# Mutating a minibinder against a Stutzerimonas DUF4087 protein

This site on the DUF4087 domain-containing protein from the Stutzerimonas stutzeri subgroup mixes aromatic and aliphatic side chains with glutamates, lysines and exposed backbone. A binder has to cover the nonpolar surface while leaving the polar groups with partners or access to water. Structures and outcomes here are computed rather than measured, with each mutation judged by how a structure prediction model rates the interface.

Target sequence: MLLIATPISAMSAEKRCGWLENPTPGNLWLIDADAEWIISTQGIGCADEASMDHMPKIDDKEFVRTNGYYGFSCVCLSVKTDKARSKIMKVYSGQQLLLKQCLEDPNLYNKIPTR

Starting minibinder, 94 residues: MFRDLPFSENARVLAAIVREELEERGQDVSDYSEQEIMALLRRLLAGGPEGMEDAVVRRFRELSPEDRREVIAYIEEHFDSPEAEELLRRLRAA

The two are predicted to dock like this:
Amino acid sequence: MLLIATPISAMSAEKRCGWLENPTPGNLWLIDADAEWIISTQGIGCADEASMDHMPKIDDKEFVRTNGYYGFSCVCLSVKTDKARSKIMKVYSGQQLLLKQCLEDPNLYNKIPTR
Amino acid sequence: MFRDLPFSENARVLAAIVREELEERGQDVSDYSEQEIMALLRRLLAGGPEGMEDAVVRRFRELSPEDRREVIAYIEEHFDSPEAEELLRRLRAA
Repeated sequence: MLLIATPISAMSAEKRCGWLENPTPGNLWLIDADAEWIISTQGIGCADEASMDHMPKIDDKEFVRTNGYYGFSCVCLSVKTDKARSKIMKVYSGQQLLLKQCLEDPNLYNKIPTR
Repeated sequence: MFRDLPFSENARVLAAIVREELEERGQDVSDYSEQEIMALLRRLLAGGPEGMEDAVVRRFRELSPEDRREVIAYIEEHFDSPEAEELLRRLRAA
């Protein structure tokens, strides 16, 4: 009874690929084909502090600056989401993609921040 | 050649000036298509204070009158954001 193995962890772990937006300090979100997923909000932080250690390292050659050190890149992340709130609750791992991988994807190339 | 592409469908000049600015900023976009350059422009217009607007206006001022009309017509037809509307205002005033 104590150790009910739920499929929730396996069902909630999902690969999401798209635009990783870091427009200003402490604001980080992923824009994929489905939604704008909040990872971190300035002043509040992220839902899980360990997630930041699991974010991919970003190669400057595949990063576009929009504000000093901040800007956007193309990534795939392994995540747990809260779909009702469009939030990423955990990042388990990630990999940077080439910018062209998002630019050439018909489900991603025209996704821009709504902010 | 009146029947090639109308100005509103020809991205060549706008893509060229955006490509030139991205490369000046250290982005290697030589392999990128015009469509990919336009997708980057849309994101850069949405993106913040180091956006592409000032660079587009600066490079636009060096264009011929015909090339200026082509750039304006393309943005008018294919861009649909407050940032693009402000860019158009600046280009028309340049």

Initially, the binder's second helix sets L40 against target F72 and L103, L44 against target V64, and R43 against target W19, E21 and F72. Loops on either side add contacts. Every mutation is in the binder, and each variant is built on and compared with the baseline, the best design so far.

1. Q27T is predicted to be advantageous. Threonine keeps the glutamine's hydrogen bond to the backbone of target F63 but gives up its packing against target V64. Binder R25 and D28 gain hydrogen bonds to the backbones of target R65 and K61, while binder E36 and E50 lose some contacts. The shorter side chain may let its loop settle closer to the target backbone. Q27T enters the baseline.

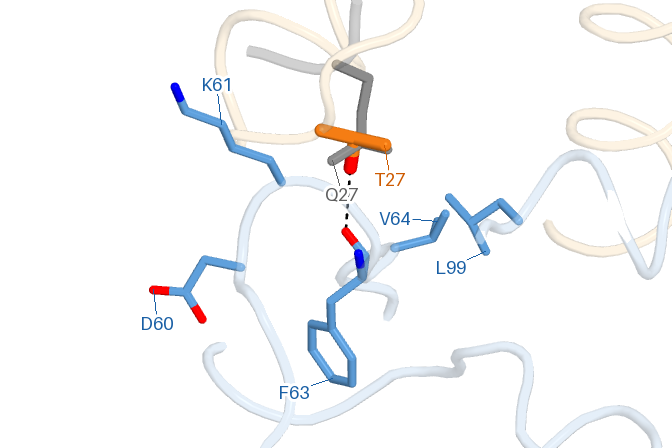
Q27T near target K61, F63 and V64, with the old side chain gray, the new one orange and target residues blue. Dashes in these pictures mark polar contacts in a single prediction; the text follows the consensus of the predictions, so the two can differ.

2. With L22A, predicted affinity is far lower. Binder L22, in the first helix, only grazes target V64, yet the alanine variant cannot be placed reliably on the target. So slight a contact does not explain the loss; the leucine may instead support the binder's own fold. L22 stays.

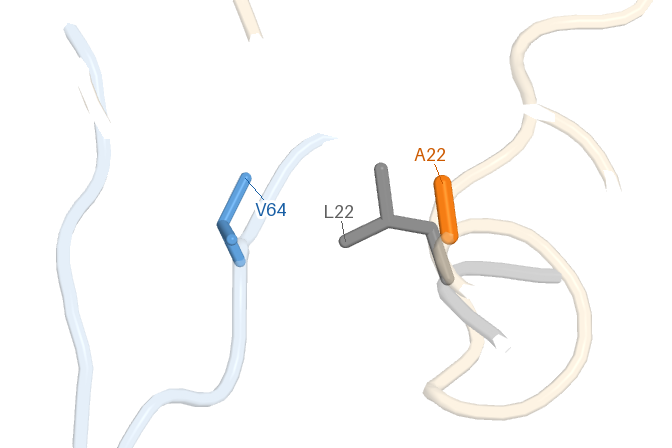
L22A beside target V64.

3. G47Q is predicted to be tolerated, with little change either way. In the baseline, this glycine in the second helix just brushes target P113. Glutamine packs against that proline and hydrogen-bonds to target E21. The cost of ordering and desolvating a flexible polar side chain may cancel these gains, and the baseline is unchanged.

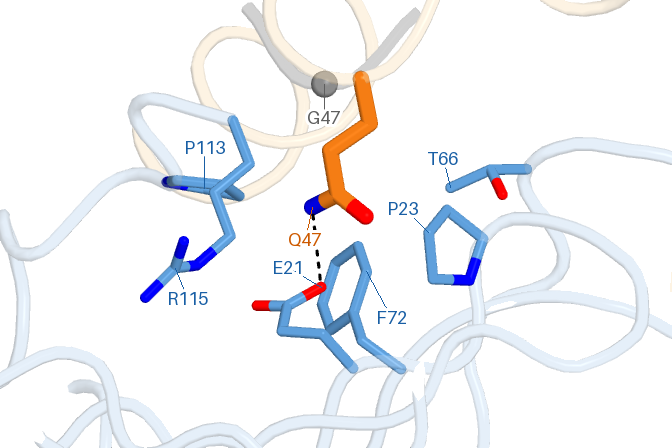
G47Q with target E21, T66, F72 and P113.

4. Together, G26F and R43Q are predicted to be severely damaging. Binder G26 is a loop residue in marginal contact with target D60 and K61. Binder R43 lies against target W19 and F72, forms a salt bridge with E21 and hydrogen-bonds to the backbone of K111. The variant has no dependable binding geometry. Losing the arginine's charge or the glycine's flexibility could be responsible, and neither mutation is kept.

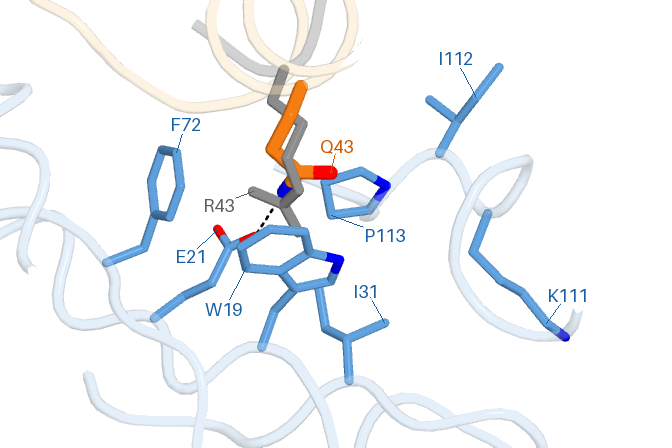
R43Q among target W19, E21, F72 and K111.

5. Predicted affinity is much lower for L40F with R43I. Phenylalanine retains the leucine's contacts with target F72 and L103 and also reaches V64 and L99, while binder L44 loses its contact with target V64. Isoleucine meets target F72, I112 and P113 but cannot make the arginine's salt bridge or hydrogen bond. Extra nonpolar contact may be a poor exchange for those bonds, or the ring may crowd its neighbors. Both mutations are dropped.

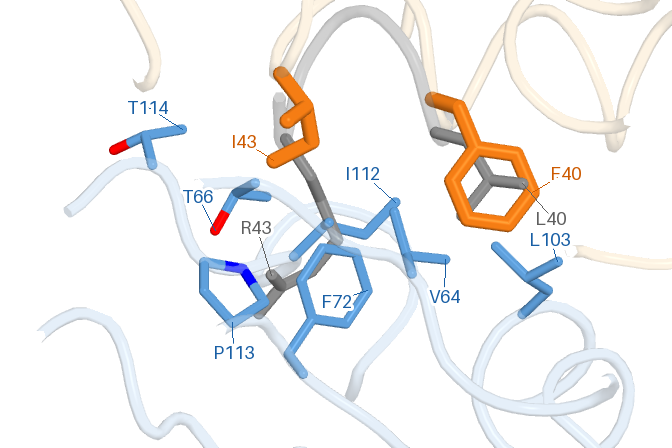
L40F and R43I with target V64, F72, L103 and I112.

6. The pair T27I and Y32F is predicted to be strongly damaging. In the baseline, binder T27 bonds to the backbone of target F63, and binder Y32 rests on target L99, K100 and L103. In the variant the binder shifts: both new residues meet target I112, and binder D28 loses its backbone bond to target K61. Each mutation removes a hydroxyl that may help position the loop, but their effects cannot be separated. The baseline stands.

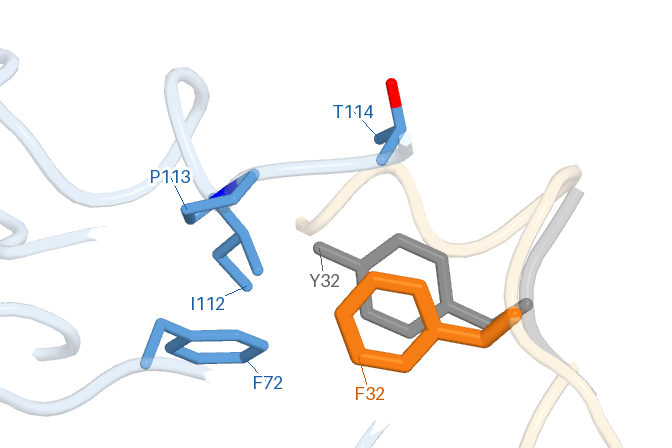
Y32F near target F72, I112 and T114, with the old binder superimposed on the new pose.

7. L40S gives far lower predicted affinity. Leucine spans target F72 and L103, whereas with serine the model finds no convincing placement for the binder. A small polar side chain probably leaves this hydrophobic patch poorly covered, so L40 is retained.

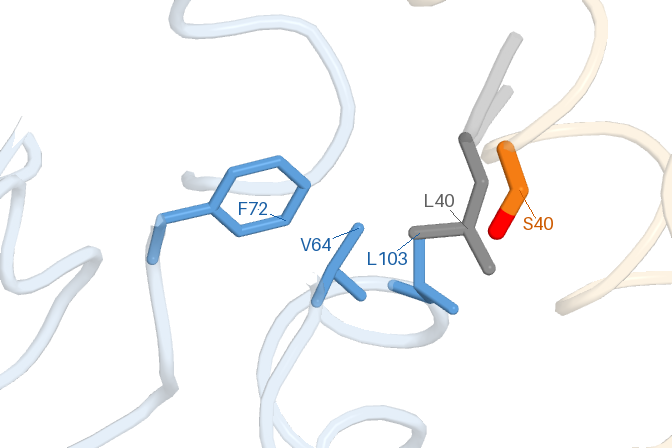
L40S with target V64, F72 and L103, the variant overlaid on the earlier design's pose.

8. Combining Y32L with G47Q gives higher predicted affinity. Leucine keeps the tyrosine's contacts with target K100 and L103 but not L99. Glutamine again bonds to target E21 and now lies against T66 and F72 as well as P113, and binder E36 regains contact with target E104. Since G47Q alone made little difference, the benefit plausibly comes from the smaller residue at binder position 32 or from the two acting together. Both join the baseline.

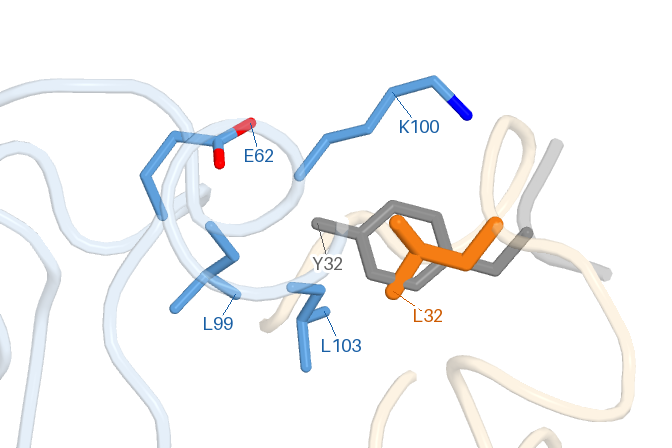
Y32L beside target L99, K100 and L103.

9. E36Q with R43W is predicted to be damaging. In the second helix, glutamine removes a charge repulsion with target E104 but also forfeits a salt bridge to K100. Tryptophan packs broadly across target W19, I31, F72, K111 and P113 and still bonds to the K111 backbone, yet it cannot form the salt bridge to E21. The wider packing apparently fails to repay the lost charge pairing, and neither mutation is carried forward.

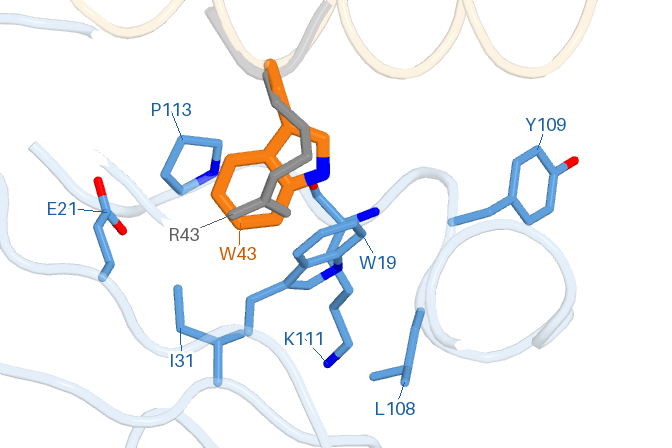
R43W among target W19, E21, I31, K111 and P113.

10. For L44I, predicted affinity is sharply lower. The baseline leucine rests against target V64 and F72. Isoleucine loses both contacts and only skims target I112, and binder Q47 no longer packs against target T66. The two side chains are isomers, so shape is the likely cause: branching next to the backbone changes the reach and suits a helix less well. Leucine remains.

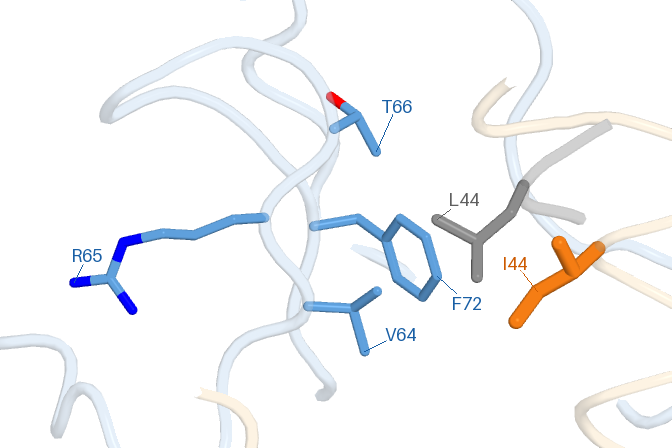
L44I with target V64, T66 and F72.

11. Q47W leaves predicted affinity essentially unchanged. Tryptophan covers target T66, F72 and P113, as glutamine does, and trades the hydrogen bond to target E21 for packing against E21 and P23. This position seems able to accommodate bulk without profiting from it. The baseline keeps Q47.

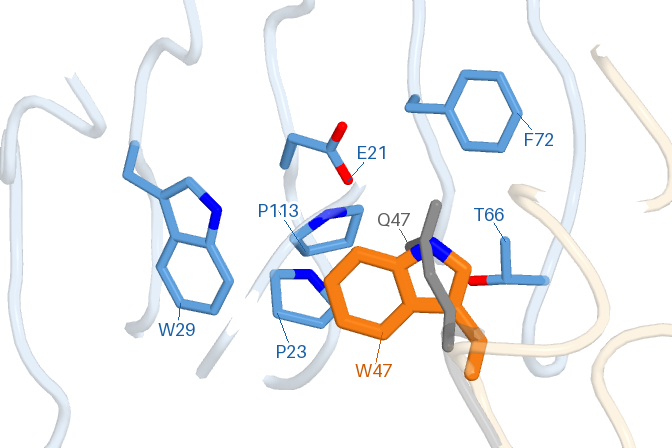
Q47W near target E21, P23, T66, F72 and P113.

12. Predicted affinity is lower when R25K and T27S are made together. At the end of the first helix, lysine keeps the hydrogen bond from its own backbone to target R65, but the arginine's additional bond to the R65 backbone disappears. Serine bonds to the backbone of target F63 just as threonine does. The missing bond or a more mobile loop could account for the decline, and both mutations are set aside.

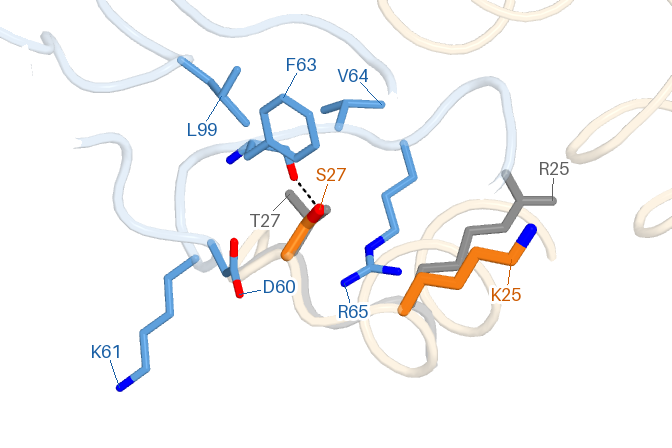
R25K and T27S alongside target K61, F63, V64 and R65.

13. E36M plus R43E is predicted to be highly damaging. Methionine still lies against target L103 and E104 but has no salt bridge to K100, and binder D31 also loses its bond to that lysine. The new glutamate places negative charge beside target E21, turning an attraction into a repulsion. Binder A39 gains contact with target Y109, but the electrostatic losses probably dominate. The variant is discarded.

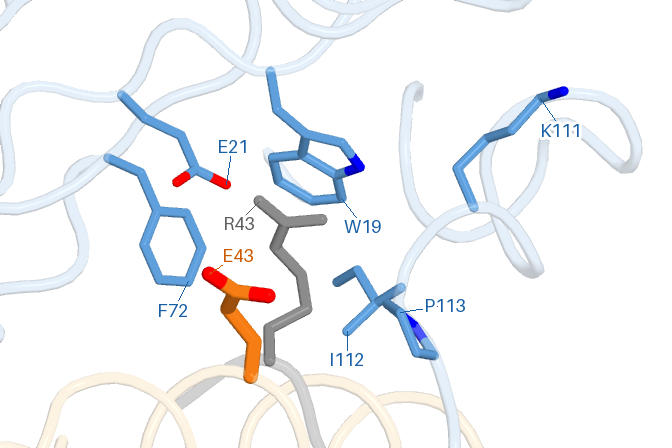
R43E with target W19, E21, F72 and I112.

14. A variant carrying L40Y and R43Q has much lower predicted affinity. The binder adopts a different pose, with tyrosine against target P25 and G26 and glutamine scarcely reaching target N22. Neither position keeps its contacts around target F72. Added polar bulk, lost charge or both may dislodge the helix, so the baseline is kept.

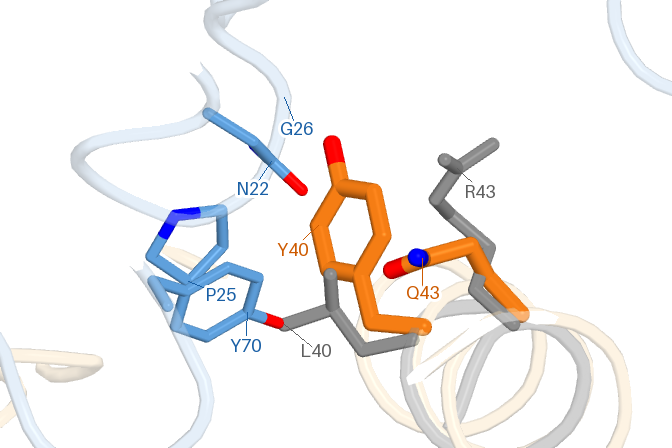
L40Y and R43Q near target N22, P25 and G26, with the old binder superimposed on the new pose.

15. R43E on its own is predicted to be severely damaging. No reliable complex emerges, so the arginine's contacts with target W19, E21, F72 and K111 have no new set to be compared with. The charge reversal is enough for a large loss without E36M, consistent with target E21 favoring a positive partner. R43 stays.

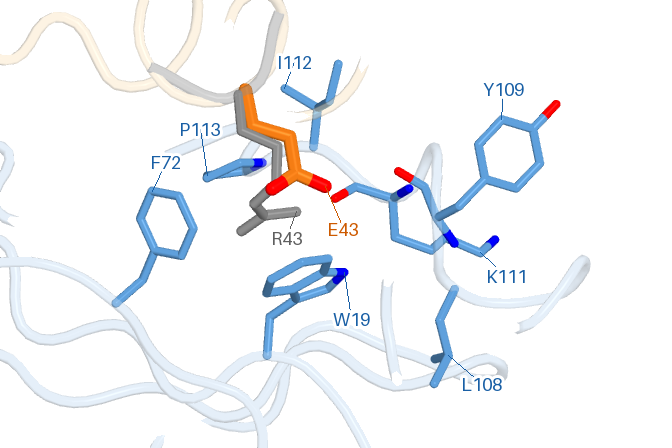
R43E near target W19, F72 and K111, the variant overlaid on the earlier design's pose.

16. A39I with P49A is predicted to be advantageous. In the second helix, isoleucine packs against target L103 and Y109, which alanine hardly reaches. In the following loop, the new alanine meets target T66, whereas proline had no consistent contact. Binder E50 recovers its backbone bond to target T66, although binder L44 and Q47 lose packing against target F72 and T66, respectively. Fuller hydrophobic coverage and a less constrained loop may both contribute, and both mutations are kept.

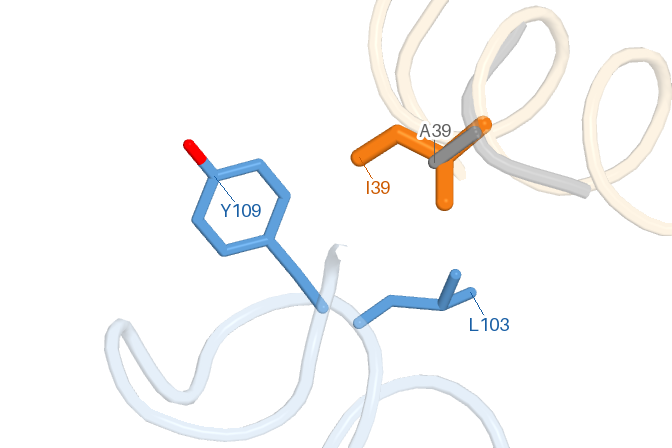
A39I beside target L103 and Y109.

The best design overall carries Q27T, Y32L, A39I, G47Q and P49A. Its interface is modelled with confidence, and its predicted affinity is far higher than that of the starting design.

Final sequence: MFRDLPFSENARVLAAIVREELEERGTDVSDLSEQEIMILLRRLLAQGAEGMEDAVVRRFRELSPEDRREVIAYIEEHFDSPEAEELLRRLRAA

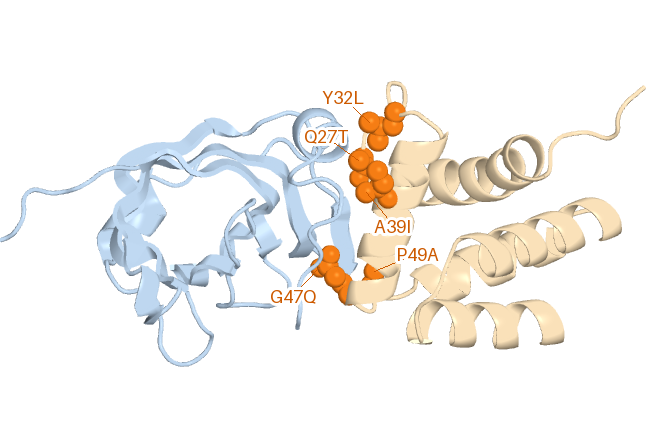
The final complex, with the target pale blue, the binder pale orange and side chains that differ from the start as orange spheres.

For this target, the predictions favor a helix that combines fitted aliphatic packing with a well-placed positive charge. Binder position 43 favors arginine, which can lie against target W19 and F72 while pairing with E21. Leucines at binder positions 40 and 44 cover target F72, L103 and V64, and isoleucine at 39, tested only with alanine at 49, extends the coverage to target Y109.

Around that helix, the predictions favor hydrogen bonds to the target backbone from binder R25, T27, D28 and E50. Leucine suits binder position 32 when accompanied by Q47, while position 47 itself accepts small, polar or aromatic residues. The changes to avoid, by these predictions, are replacing binder R43, putting serine at 40 or isoleucine at 44, and trimming L22 to alanine, even though it has little contact with the target.